Researcher: The target is a carrier domain-containing protein from Pseudomonadota.

Target sequence: MTSPATPAPGEPPNAPGDATEVRDTSSAPSPVPRALATAYVAPRNALEAQLARLWESVLAVVPIGVDDDFFDLGGESLHAFALISRVQRDLGVTLSPRDLFACSTVSAMAVAVGERRLER

Starting minibinder: SKELEKMKEAFLEELHELYIEALEEFKKKNPDDVSPEILKKLKRIMRMMVQSHEVGDEAFEEILKQ

A model of the two together, with the target as the first chain:
Amino acid sequence: MTSPATPAPGEPPNAPGDATEVRDTSSAPSPVPRALATAYVAPRNALEAQLARLWESVLAVVPIGVDDDFFDLGGESLHAFALISRVQRDLGVTLSPRDLFACSTVSAMAVAVGERRLER
Amino acid sequence: SKELEKMKEAFLEELHELYIEALEEFKKKNPDDVSPEILKKLKRIMRMMVQSHEVGDEAFEEILKQ
């Protein structure tokens, strides 16, 4: 006789309990803009533009300059994993974490991606 | 899926290798020669490894749905 009414299916899915601690995290931090000391540099070619858009999507930061550093933009392990996966899917190029640490800007990544597209 | 698990495993293995390499590089330098860039790189790699272990497999699967 020890069965308290624990399961209540259809009970409140609208309890915004943990989601209510949203003081500063819920606000789309759009366009907390780059928060970087370096100046914004716009994409200079189609590949840089395409990569910048992938970075913006993964990091939820807009705009991203091509010389902005991934880690200074707040890039973390999940962002890196997503970015590497999206580059593989959308551009057909395999990158690794080593590539990200060596080419941590859109401009450097564009060079690496372009070189790998030219490999035979 | 199997492909996701292989990607995650490869990602984590390379992070581990990068950590070892960065730590060895850091140890080889004199304390006065350690540049902020090397410290920053090591800190970034360590942070990424710790985050990968903290968030677990479900977070990796979730981020790919985006």

Modeller: All structures and binding effects here are computed, not measured.

Researcher: What does M48F do in the binder's second helix?

Modeller: Predicted binding is about the same, so the baseline stays. Met48 lies against the target's Phe71, Ser77, Ala80 and Phe101. The larger ring also reaches Glu76 and Leu100, but that brings no evident benefit here.

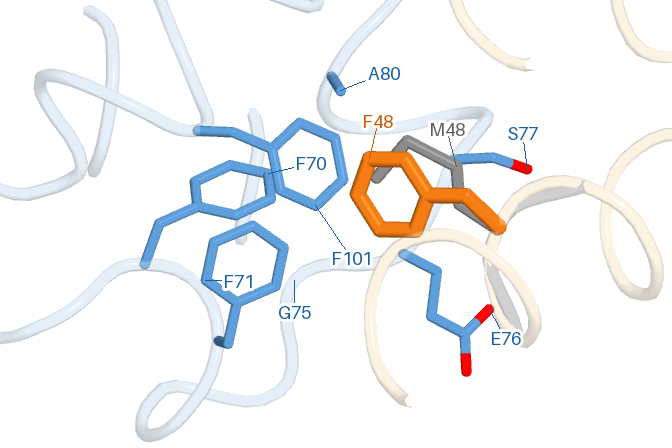
M48F near the target's Phe71, Ser77 and Phe101, with the old side chain gray, the new one orange and target residues blue. The close-ups each come from a single predicted structure, whose polar contacts are dashed; the description keeps to bonds found in a majority of the models.

Researcher: And L64Y, in the third helix?

Modeller: That mutant is a better predicted binder and becomes the baseline. Leu64 touches the target's Phe81, and tyrosine keeps that contact while extending to Ser85. An aromatic ring with a polar tip plausibly suits this mixed surface.

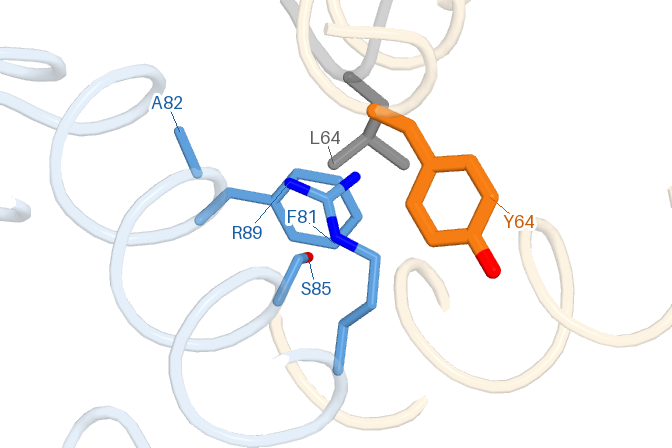
L64Y beside the target's Phe81 and Ser85.

Researcher: How about E14Q in the first helix, together with M48L?

Modeller: The prediction hardly moves, and neither is kept. The binder's Glu14 touches the target's Ser96, Pro97 and Arg98, forming a salt bridge with the arginine, whereas glutamine retains only Pro97. Leu48 trades the target's Ala80 for Glu76 and remains hydrophobic. The pair is tolerated, though their separate effects are unknown.

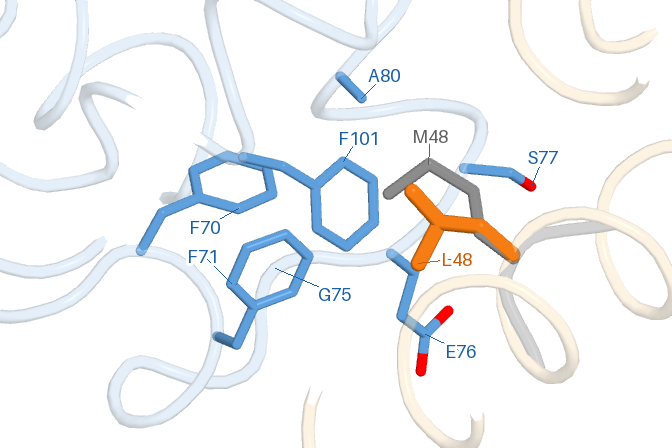
M48L among the target's Phe71, Glu76, Ser77, Ala80 and Phe101.

Researcher: What about L18E in the first helix with I63Y in the third?

Modeller: Together they give a predicted loss. Leu18 rests on the target's Pro97, Arg98 and Phe101. Glutamate gives up Pro97 and pairs with Arg98, while the binder's Glu14 loses its own bridge to that arginine. At position 63, tyrosine keeps the target's Ala82 but exchanges Phe81 for Leu78. Placing a charge against a hydrophobic patch may be costly, but either mutation could be responsible.

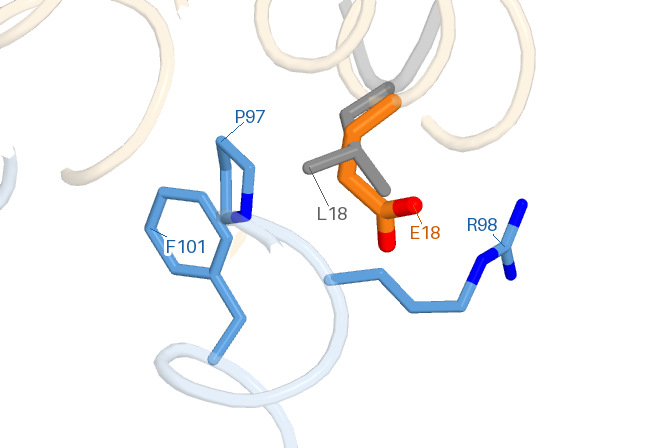
L18E beside the target's Pro97, Arg98 and Phe101.

Researcher: Suppose E14Q is paired with R44N, in the second helix.

Modeller: Predicted binding holds level, and the baseline stands. Gln14 again lacks the bridge to the target's Arg98. Asn44 gives up arginine's bridges to the target's Asp69 and Asp72, but keeps Phe71 and adds Phe101. The binder's Lys40 now pairs with Asp72, which may compensate.

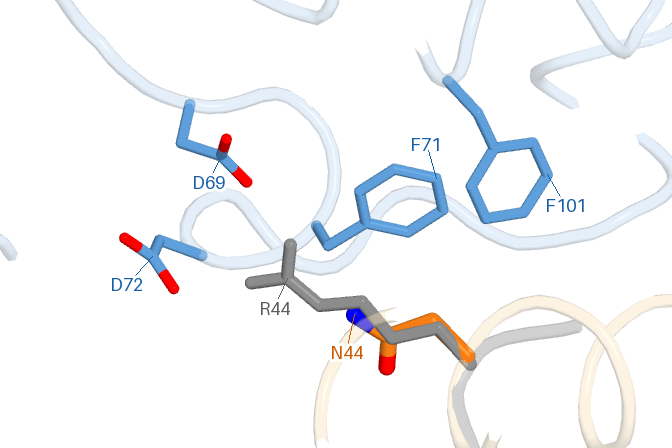
R44N near the target's Asp69, Phe71, Asp72 and Phe101.

Researcher: What does F60L do in the third helix?

Modeller: It makes a poorer predicted binder. Phe60 spans the target's Leu78 and Phe81, while leucine reaches only Phe81. The binder's Leu4 and Met7 also lose that ring. New hydrogen bonds to the target's Ser77 apparently do not replace the packing.

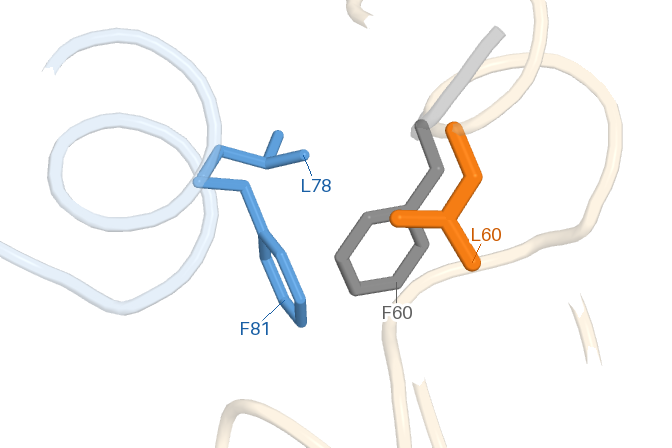
F60L next to the target's Leu78 and Phe81.

Researcher: And F11D with E21L, both in the first helix?

Modeller: The predicted loss is large, with no reliable bound arrangement. In the baseline, Phe11 nestles among the target's Ser77, Ala80, Phe81, Ile84 and Pro97, and Glu21 bridges to its Arg98. Burying aspartate in that mostly nonpolar site is probably expensive, but this mutant cannot separate that cost from removing Glu21's charge.

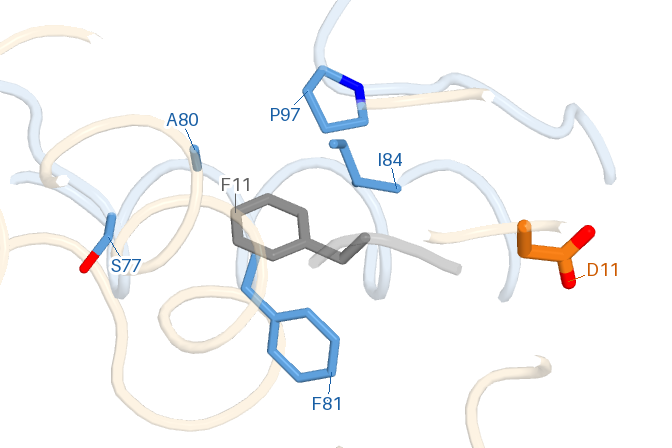
F11D laid onto the baseline pose, near the target's Ala80, Phe81, Ile84 and Pro97.

Researcher: What about F11R with R47H, in the second helix?

Modeller: This is a far poorer predicted binder, again without a dependable pose. Arginine would bring a charge into the hydrophobic site that Phe11 fills. The binder's Arg47 has no consistent target contact, so I suspect position 11, though both changed.

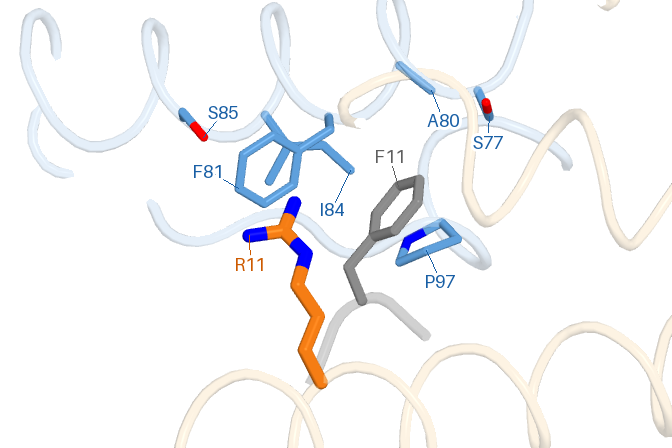
F11R laid onto the baseline pose, near the target's Phe81, Ile84 and Pro97.

Researcher: And R47H alone?

Modeller: It is about neutral in the prediction and is not kept. Neither arginine nor histidine steadily engages the target. That points to F11R as the cause of the previous loss.

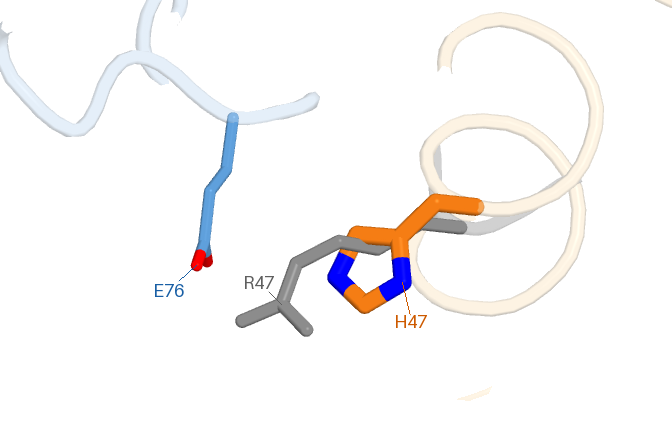
R47H near the target's Glu76.

Researcher: How does F60S fare?

Modeller: It brings a large predicted loss. Where phenylalanine covers the target's Leu78 and Phe81, serine only grazes Leu78. The binder's Val55 also loses Leu78, and its Tyr64 loses Phe81, suggesting that Phe60 supports the packing around it.

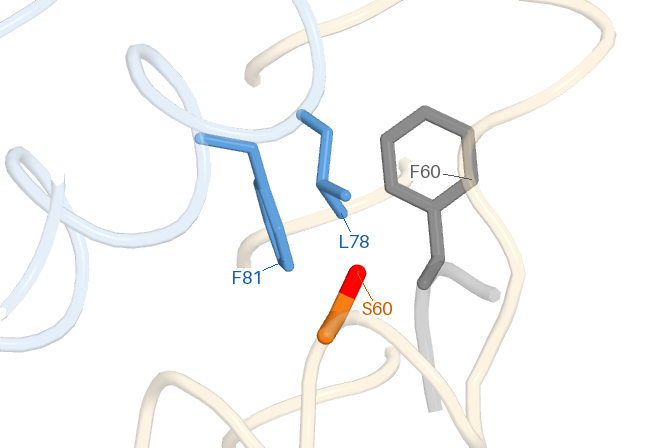
F60S beside the target's Leu78 and Phe81.

Researcher: And F60D?

Modeller: That too is a much poorer predicted binder, and it cannot be placed with confidence. Aspartate would put a short, charged group against the target's Leu78 and Phe81. With the leucine and serine results, this suggests that both size and hydrophobicity matter here.

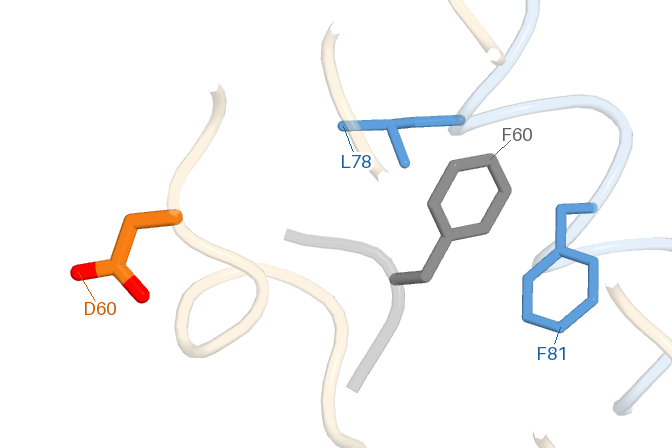
F60D laid onto the baseline pose, beside the target's Leu78 and Phe81.

Researcher: What happens with K8S, in the first helix?

Modeller: A large predicted loss follows. Lys8 lies against the target's Phe81, which serine hardly reaches. Lysine's long hydrocarbon stem can cover an aromatic ring, and serine also favors helices less. The binder's Met7 loses the target's Ser85 and Glu14 loses packing against Arg98, so the disturbance seems to spread along the helix.

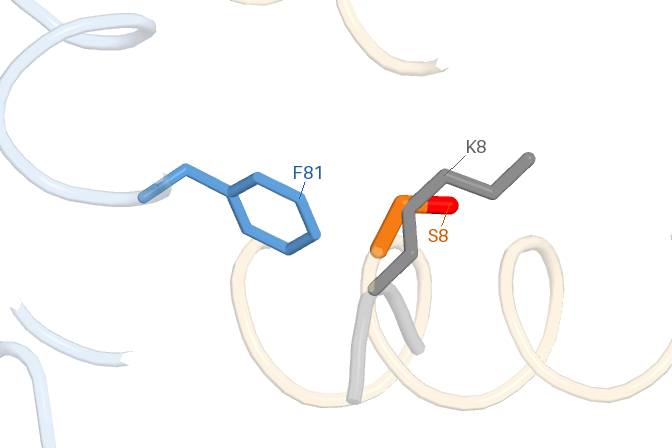
K8S next to the target's Phe81.

Researcher: How about L18D?

Modeller: The mutant is a far poorer predicted binder, with no trustworthy pose. Leucine's packing on the target's Pro97, Arg98 and Phe101 would be hard to reproduce with a short carboxylate. As the L18E pair hinted, the nearby arginine does not seem to make this a good place for an acid.

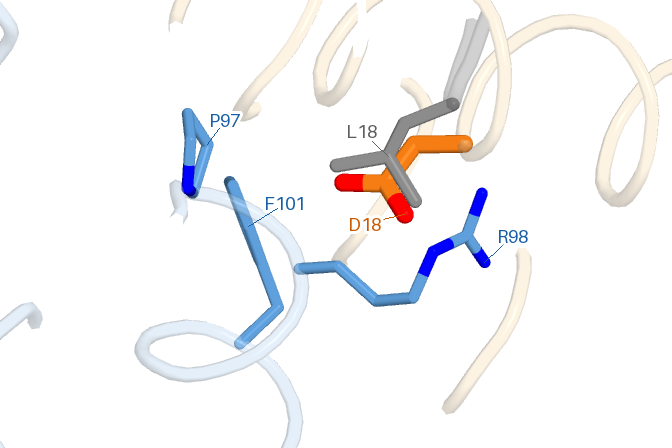
L18D laid onto the baseline pose, near the target's Pro97, Arg98 and Phe101.

Researcher: What does F11Q do?

Modeller: It causes a large predicted loss and leaves the bound arrangement uncertain. Glutamine is uncharged, so charge alone cannot explain the results at position 11. The site around the target's Ala80, Phe81, Ile84 and Pro97 appears to need a large nonpolar group.

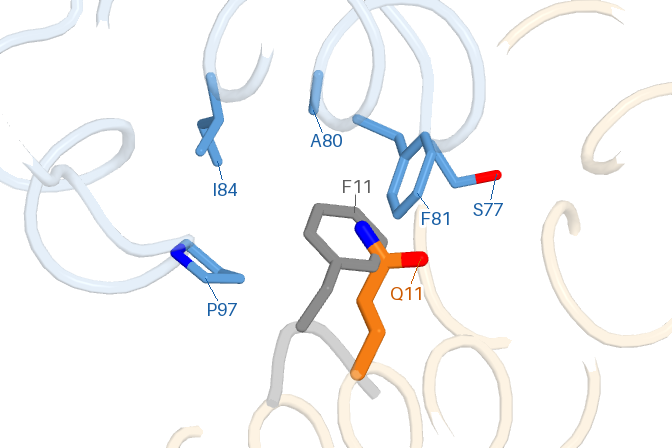
F11Q among the target's Ala80, Phe81, Ile84 and Pro97.

Researcher: And M7V with L15W, both in the first helix?

Modeller: The pair makes a poorer predicted binder. Tryptophan presses against the target's Pro97 and Phe101, which Leu15 only brushes. Valine keeps methionine's contact with the target's Phe81 but loses Ser85, and the binder's Leu4 and Lys8 both leave Phe81. The helix may be shifting, though neither mutation can be singled out.

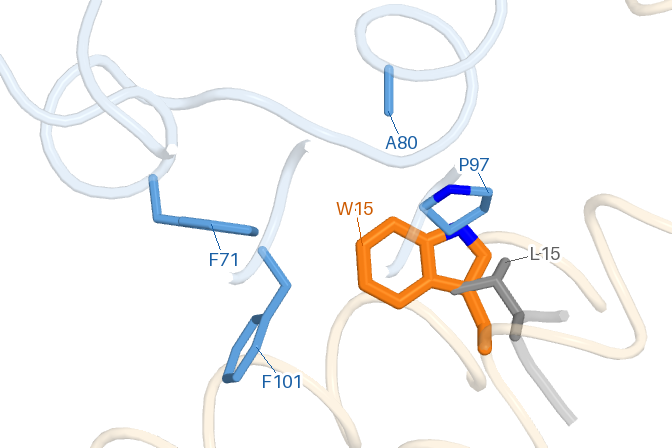
L15W near the target's Pro97 and Phe101.

Researcher: What about E14L?

Modeller: That is a predicted loss. Leucine keeps only the target's Pro97, giving up Ser96 and the Arg98 salt bridge. Glutamine loses the same contacts yet is tolerated in both its pairings, so the contacts alone do not explain this. The position may simply prefer a polar side chain.

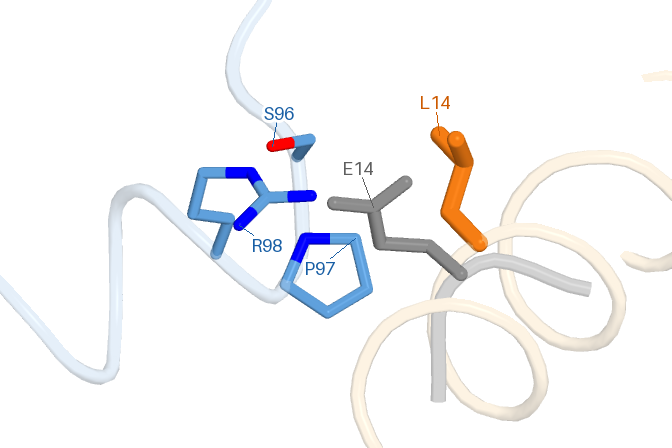
E14L beside the target's Ser96, Pro97 and Arg98.

Researcher: And S52V, in the second helix?

Modeller: The result is a poorer predicted binder. Ser52 has a backbone hydrogen bond with the target's Ser77, while valine scarcely meets that residue. The binder's Met48 gains a bond to Ser77 but loses Ala80, and Tyr64 loses the target's Phe81. A branched side chain may fit badly at this close approach.

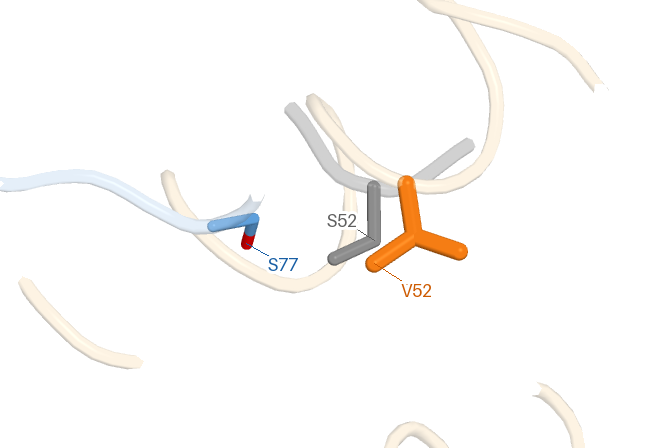
S52V next to the target's Ser77.

Researcher: What happens when M48F is combined with I63A?

Modeller: It is a predicted gain, and both join the baseline. Phe48 keeps methionine's contacts and adds the target's Phe70, Glu76 and Leu100. Ala63 retains the target's Ala82 but releases Phe81. The binder's Ser52 gains a hydrogen bond to the target's Ser77, and its Gln66 a backbone one to Arg86. Trimming position 63 may let the ring settle better. However, M48F alone was neutral before L64Y and I63A never appears alone, so the credit belongs to the pair.

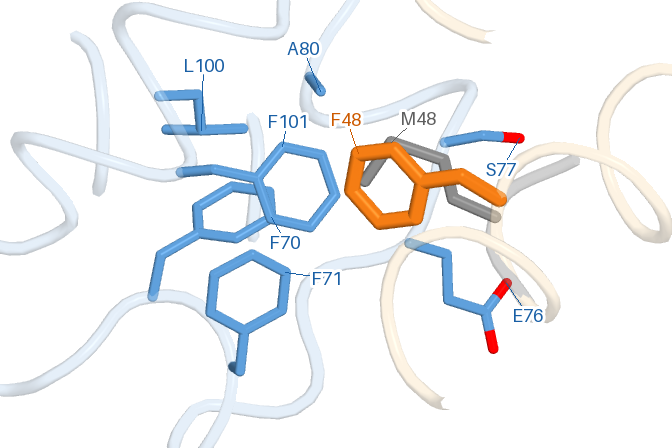
M48F among the target's Phe70, Phe71, Ser77, Leu100 and Phe101.

Researcher: Which design is best overall?

Modeller: That last mutant, carrying M48F, I63A and L64Y. It is a far better predicted binder than the start, with a confidently modelled interface.

Final sequence: SKELEKMKEAFLEELHELYIEALEEFKKKNPDDVSPEILKKLKRIMRFMVQSHEVGDEAFEEAYKQ

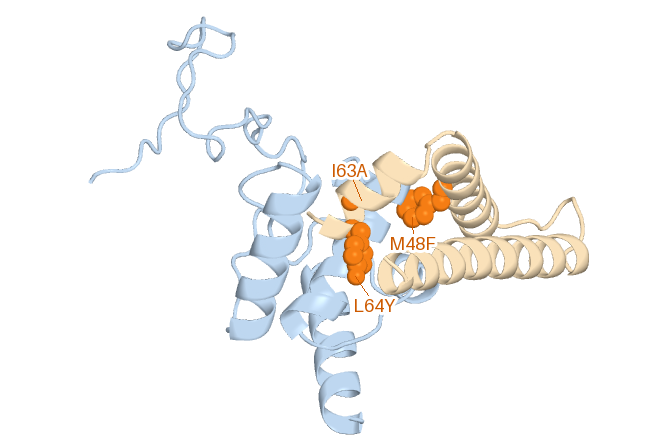
The final complex, with the target pale blue, the binder pale orange and side chains that differ from the start as orange spheres.

Researcher: So what does this target want from a binder?

Modeller: The predictions favor hydrophobic coverage of the target's Leu78, Phe81, Pro97 and Phe101. On the binder, that means phenylalanine at 11 and 60, leucine at 18 and a long side chain such as lysine at 8. They also favor Tyr64 beside the target's Phe81, Phe48 together with a small Ala63, serine at 52 and a polar residue at 14. Arg47 and the salt bridges from the binder's Arg44 look more dispensable. They argue against polar or charged replacements at 11 and 60, acids at 18, shortening 8 or 60, and hydrophobic replacements at 14 or 52.